# Nanobody design against a Coprobacillaceae S1-like domain-containing protein

The target, an S1-like domain-containing protein from Coprobacillaceae: MRIRRFHLNQIRYNKTEYSASLKASILRIGFSLPIRASLQDDKLICLDGHKRLSALEDILKENPDYKRGDYVYVEIMDNGDSRSNDSWRRRNLH

The starting nanobody, numbered sequentially along the chain: QVQLQESGGGLVEAGGSLRLSCLGSGLFDSLTRVGWFRQAPGKEREFVASIYLLSGKTNYADSVKGRFTISRDNAKNTVYLQMSSLKPEDTAVYYCAGEDIYSDLVWGQGTQVTVSS

Predicted complex (target, then binder):
Amino acid sequence: MRIRRFHLNQIRYNKTEYSASLKASILRIGFSLPIRASLQDDKLICLDGHKRLSALEDILKENPDYKRGDYVYVEIMDNGDSRSNDSWRRRNLH
Amino acid sequence: QVQLQESGGGLVEAGGSLRLSCLGSGLFDSLTRVGWFRQAPGKEREFVASIYLLSGKTNYADSVKGRFTISRDNAKNTVYLQMSSLKPEDTAVYYCAGEDIYSDLVWGQGTQVTVSS
């Protein structure tokens, strides 16, 4: 188990509806717990925390100088890579 | 949101060296892998080298192993391709490519490398 800090734009998540109370809580105290993610081929894929990340995204759009910034603590639940298939080496790219 | 710009191309004699740079702007932190492809006239664009920005893991085409080195400077939003022992067969337009966290690609405009014999 590993907790690290990342920028919001380094995390793949689904934009998800959230309550006004959740947004207000994040504005006041930030995230109380790290989000949970899987690290696959250097991509952080959100497993738990989509609503909090969605709220933070909107907070930053409304106020880019938000005092807590765009950093998120992430608990990495697993880690892997695609050893058997290097798509860049096999791609016929135009 | 991310734009890539290559630089450092030019004319060089066989056996020489050249360093290409790929400078990212905008949401560069959203990229997970950056690499180089090249395309000679009348040929398909082919993979040259790549680097994962978080781990630093690298991959090379067999034709360039031992001669080319890819590296990153994340603080400068830049990826480099150090080319050594250049051959006329390395003559091509070199393109920088970035892959984001959703596996979508962004391309630079290309920089010409010409290796004279």

All structures and binding effects here are computed predictions, not experimental findings.

## Candidate 1

Introducing L to I at position 54 and S to T at position 55 gave no real shift in predicted binding. In the binder's CDR2, I54 kept leucine's contacts with target F6, L39 and D42 and added L44. T55 retained serine's hydrogen bonds to target D42. These conservative edits preserved the local chemistry, and the starting design remained the template.

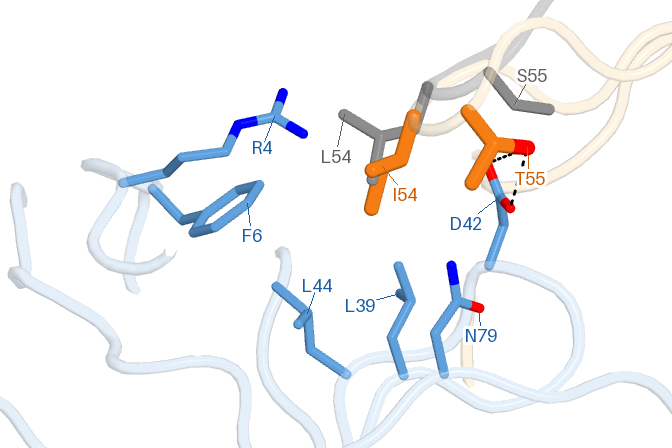
L to I at position 54 and S to T at position 55 near target F6, L39 and D42, with old side chains gray, new ones orange and target residues blue. The close-ups each come from a single predicted structure, whose polar contacts are dashed; some don't hold up in repeat predictions, and the text doesn't count them.

## Candidate 2

In a word, E to L at position 99 with Y to Q at position 102 was predicted to be worse, and by a lot. No reliable pose emerged. In CDR3, E99 had formed a salt bridge with target K43, while Y102 lay against target R12 and hydrogen-bonded to the Y13 backbone. Losing either the charge or the ring could have been responsible.

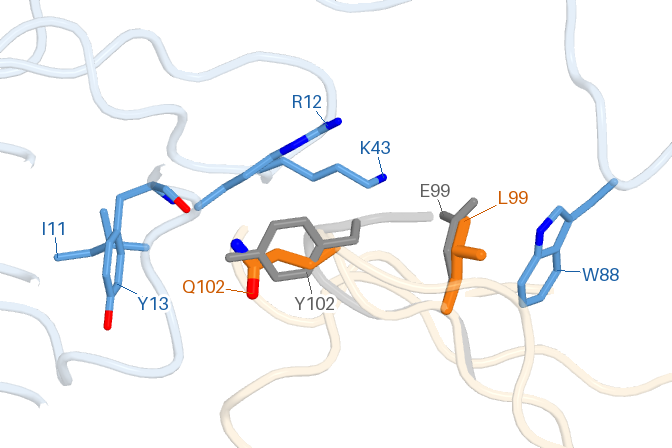
E to L at position 99 and Y to Q at position 102, overlaid on the template's pose near target R12, Y13 and K43.

## Candidate 3

Y to K at position 52 with L to E at position 53 amounted to a neutral change for predicted binding. Binder K52 gave up tyrosine's contact with target D41 but formed a salt bridge with D81. Position 53 only grazed target D42 either way. Elsewhere, binder Y60 lost its backbone hydrogen bond to target R89, so gains and losses may have cancelled.

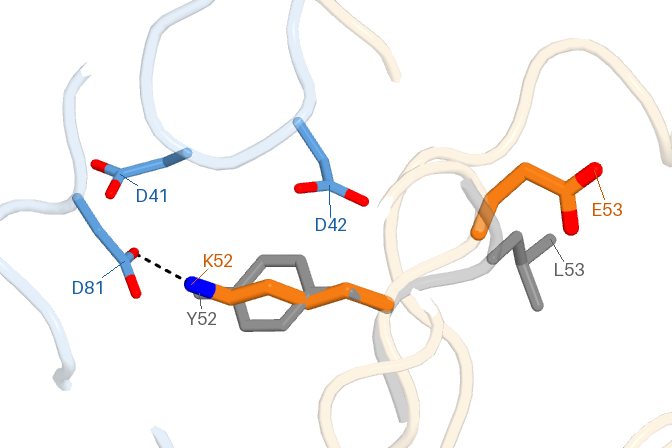
Y to K at position 52 and L to E at position 53 near target D41, D42 and D81.

## Candidate 4

Introducing L to D at position 105 left predicted binding about the same. The nanobody nevertheless docked differently. CDR3's L105 had rested on target W88, whereas D105 hydrogen-bonded to target S32 and paired with R52. The new pose offered no clear advantage, and the template stayed.

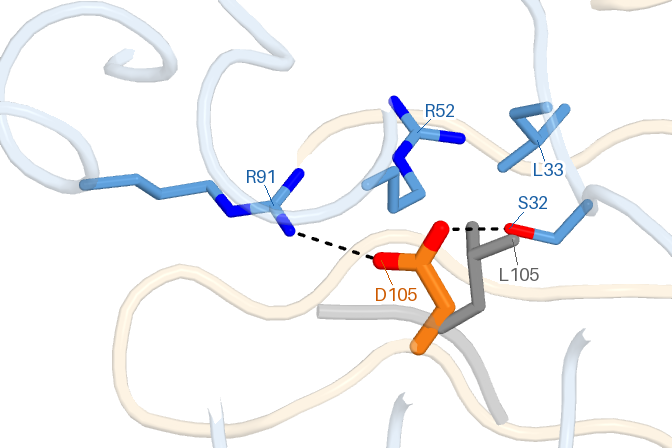
L to D at position 105 near target S32 and R52, with the old binder overlaid on the new pose.

## Candidate 5

Taken together, S to R at position 50, Y to D at position 52 and L to V at position 54 were predicted to be much worse. The model could not place the binder with confidence. Arginine may have crowded target W88, where the small serine had fitted. Aspartate put negative charge beside target D41 and D42, and valine shortened the side chain facing F6. The effects could not be separated.

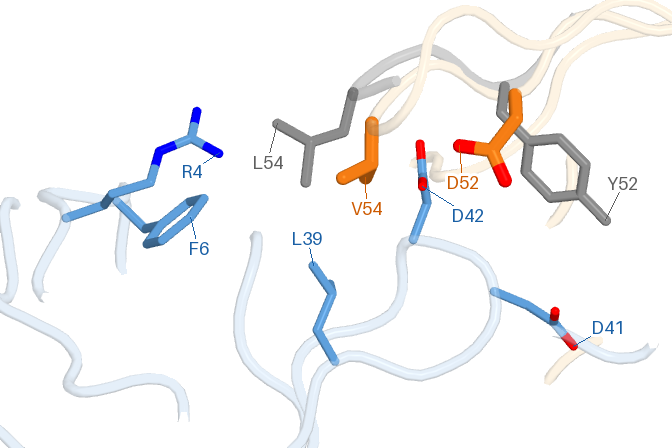
L to V at position 54 and Y to D at position 52, overlaid on the template's pose near target F6, D41 and D42.

## Candidate 6

L to R at position 53, S to N at position 55 and E to M at position 99 were a major downgrade to predicted binding. No dependable pose was found. As in candidate 2, the binder lost the acid that paired with target K43. That made position 99 a suspect, although altering the S55 hydrogen bonds to target D42 could also have mattered.

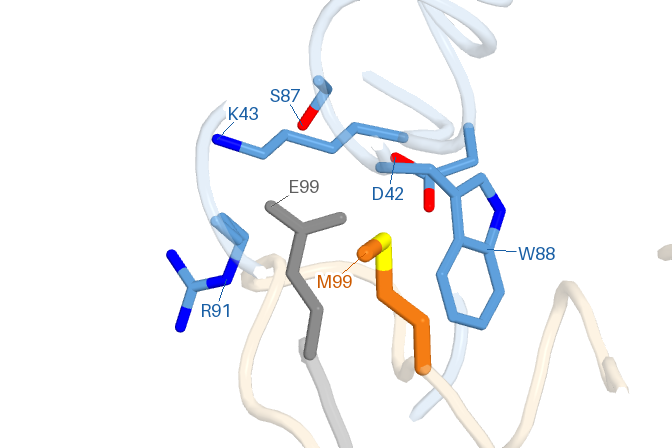
E to M at position 99 near target K43, W88 and R91.

## Candidate 7

Introducing R to V at position 33, Y to E at position 52 and I to D at position 101 brought a steep decline in predicted binding. The binder had no convincing placement. The edits shortened the CDR1 side chain resting on target W88, put an acid beside target D41 and D42, and charged the hydrophobic residue lying along target Q10, I11 and R12. Any of these might have hurt.

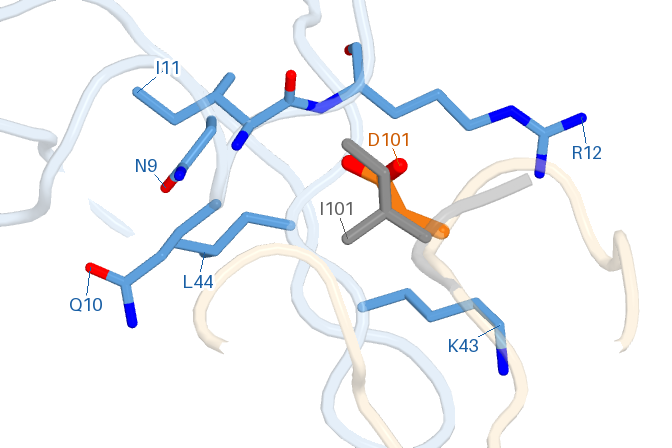
I to D at position 101, overlaid on the template's pose near target Q10, I11 and R12.

## Candidate 8

The word for L to Y at position 53 was neutral, as far as predicted binding went. The ring only brushed target Q10 and D42. With glutamate also tolerated in candidate 3, this binder position seemed too peripheral to matter much.

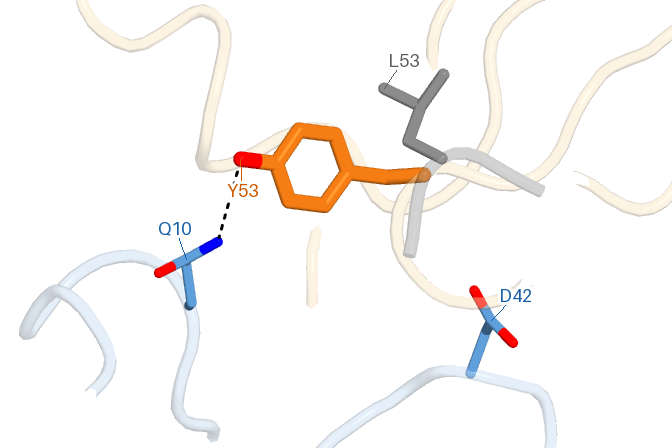
L to Y at position 53 near target Q10 and D42.

## Candidate 9

D to S at position 29 with I to V at position 101 was a large upgrade to predicted binding. In CDR1, S29 exchanged aspartate's contact with target Q10 for a hydrogen bond to N9. V101 kept the contacts with target Q10, I11 and R12, added K43, and made a backbone hydrogen bond to R12. The smaller side chain may have let CDR3 settle closer, though neither edit was tested alone. Both entered the template.

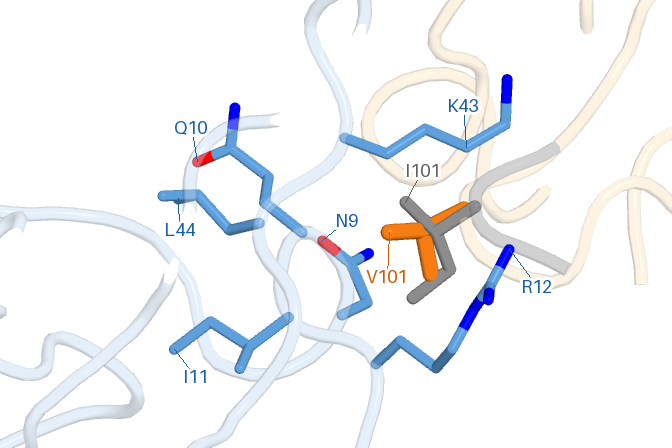
I to V at position 101 near target Q10, I11, R12 and K43.

## Candidate 10

Introducing G to V at position 35 and S to Y at position 55 produced a sharp drop in predicted binding. No trustworthy pose remained. Binder G35 had sat just within reach of target W88, and S55 had hydrogen-bonded to target D42. Both sites may have lacked room for a larger side chain.

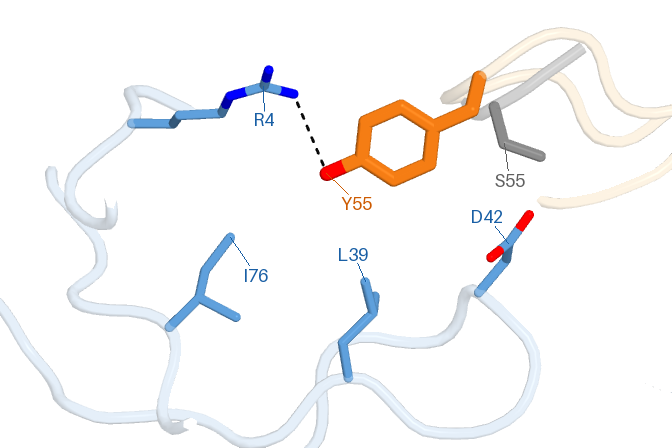
S to Y at position 55 near target L39 and D42.

## Candidate 11

G to I at position 35 could be summed up as worse for predicted binding. The pose shifted, and I35 found no stable target contact. Binder R33 and F37 both lost touch with target W88, and S29 lost its hydrogen bond to N9. Glycine probably left the space that the tryptophan needed.

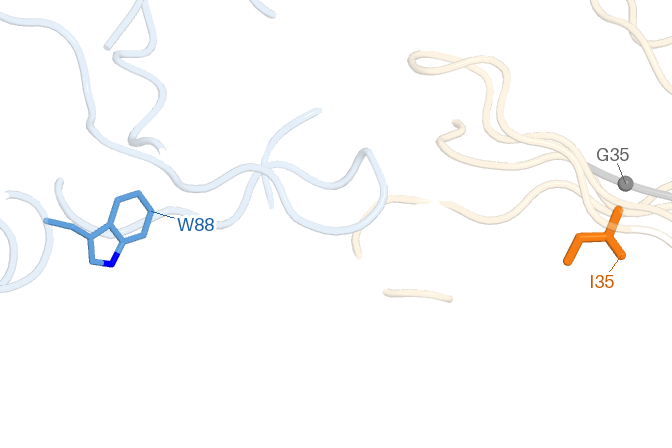
G to I at position 35 near target W88.

## Candidate 12

D to R at position 104 counted as an upgrade to predicted binding. Neither residue at this CDR3 position touched the target consistently, and the only gain was binder L54 contacting target L39. The contacts did not really explain the result. R104 was carried into the template.

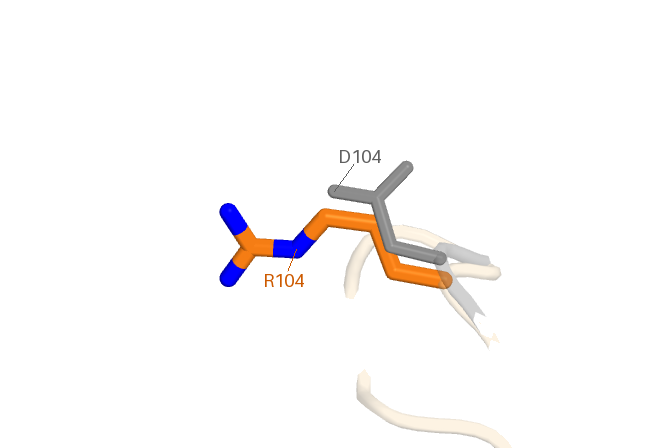
D to R at position 104, with no target residue close enough to be drawn.

## Candidate 13

Introducing V to N at position 101 led to a decline in predicted binding. Asparagine kept the backbone hydrogen bond to target R12 and added bonds to the N9 and I11 backbone, but lost valine's packing. Binder R33 also lost a salt bridge with target D86. Extra hydrogen bonds apparently could not replace a nonpolar fit.

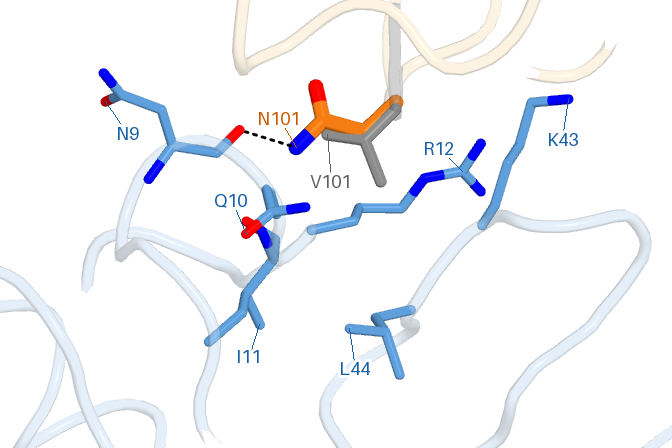
V to N at position 101 near target N9, I11 and R12.

## Candidate 14

In a word, T to A at position 32, S to N at position 103 and L to D at position 105 were predicted to be better. Binder A32 kept target K43 but let go of D42. N103 hydrogen-bonded to target K43 and, through its backbone, to R91. D105 traded packing on target W88 and L93 for hydrogen bonds to W88 and N92 and a salt bridge with R91.

This polar network plausibly outweighed the lost packing. D105 alone had been neutral on an earlier template, so its value may have depended on its neighbours. All three edits joined the template.

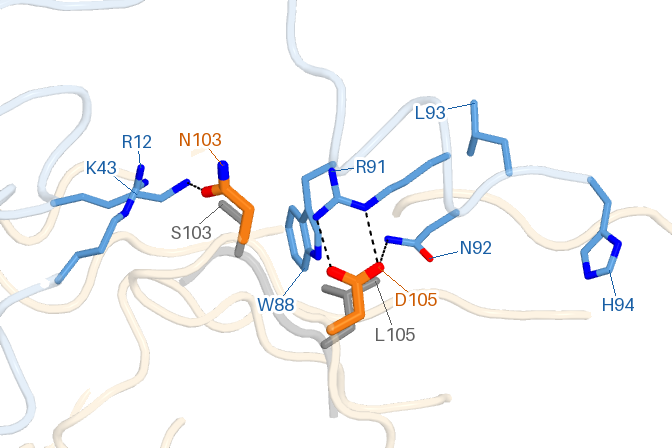
L to D at position 105 and S to N at position 103 near target K43, W88, R91 and N92.

## Candidate 15

V to Q at position 101 was a downgrade to predicted binding. Glutamine still touched target Q10 but lost both the packing and the backbone hydrogen bond with R12. As with asparagine, a polar amide seemed a poor substitute for compact valine.

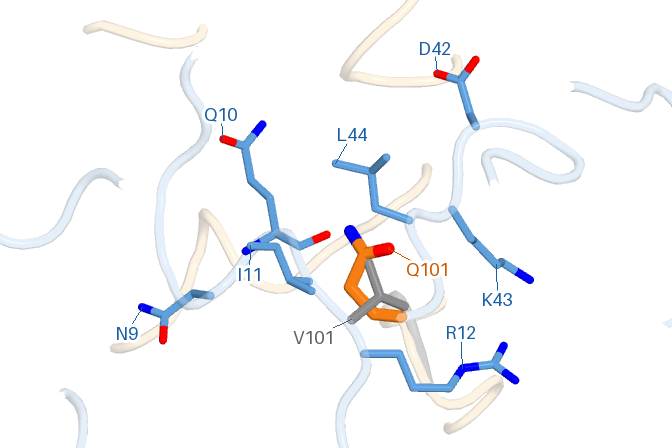
V to Q at position 101 near target Q10 and R12.

## Candidate 16

Introducing S to E at position 30, L to I at position 54 and Y to P at position 102 caused a large decline in predicted binding. The pose became uncertain. I54 had been tolerated in candidate 1, so suspicion fell on the other edits. Glutamate added bulk and charge beside target N9, while proline removed the ring lying on target R12 and constrained CDR3.

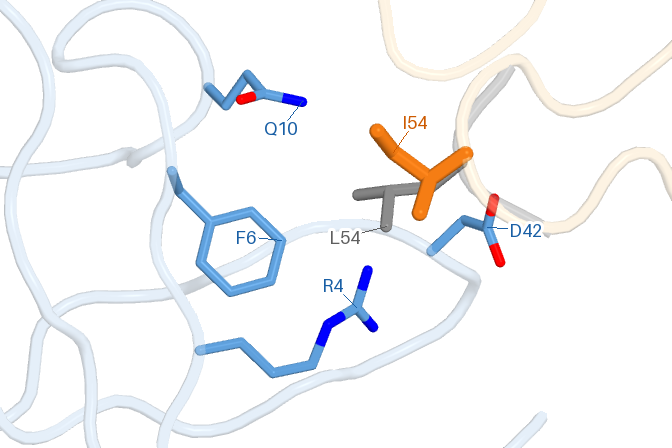
L to I at position 54, overlaid on the template's pose near target F6 and D42.

## Candidate 17

The verdict on L to N at position 54 was much worse predicted binding. Leucine's contacts with target F6 and D42 disappeared, and in a shifted pose N54 merely skimmed target N85. Even binder V101 lost its backbone hydrogen bond to target R12. A hydrophobic side chain here appeared to anchor the whole arrangement.

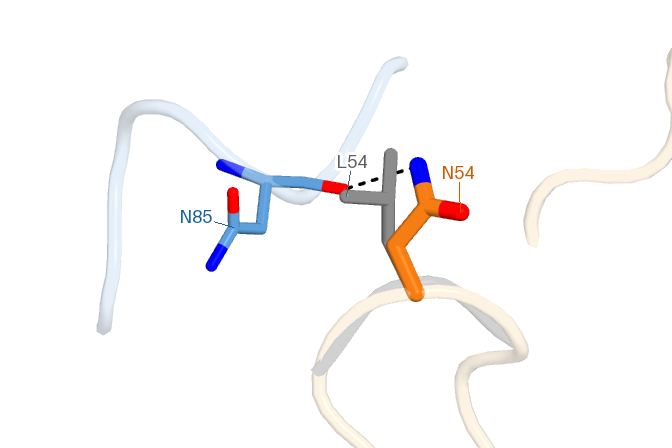
L to N at position 54 near target N85, with the old binder overlaid on the new pose.

## What the target wants

Candidate 14 was the best design, with a confidently modelled interface and far better predicted binding than the start. It carried the new residues S29, A32, V101, N103, R104 and D105.

Its sequence: QVQLQESGGGLVEAGGSLRLSCLGSGLFSSLARVGWFRQAPGKEREFVASIYLLSGKTNYADSVKGRFTISRDNAKNTVYLQMSSLKPEDTAVYYCAGEDVYNRDVWGQGTQVTVSS

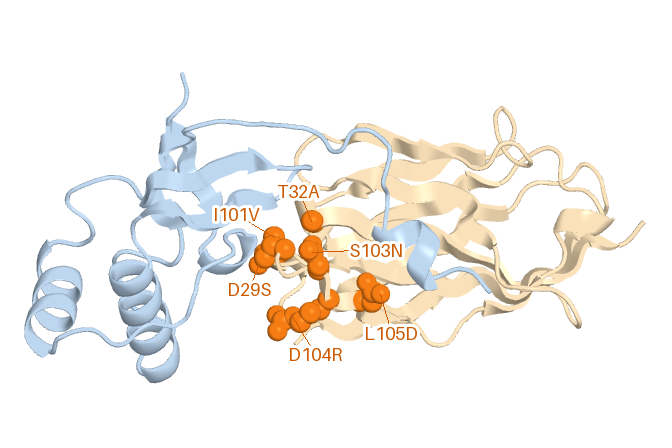
The whole final complex, with the target pale blue, the binder pale orange and side chains that differ from the start as orange spheres.

The predictions favor two nonpolar anchors on the binder: leucine, or perhaps isoleucine, at position 54 against target F6, and valine at position 101 against target Q10 and R12. They also favor G35 near target W88, which binder R33, F37 and S50 surround.

Evidence for the other positions came from combined edits and is less certain. It points to a small hydroxyl at binder position 55 for target D42, S29 for target N9, and Y102 for target R12 and Y13. Binder E99, N103 and D105 supply acidic and polar partners for target K43 and R91. R104 helped for unclear reasons, and position 53 tolerated variety.

The predictions argue against polar amides at positions 54 and 101 and bulk at position 35. More tentatively, they discourage removing E99 or Y102, or placing an acid at position 52 beside target D41 and D42.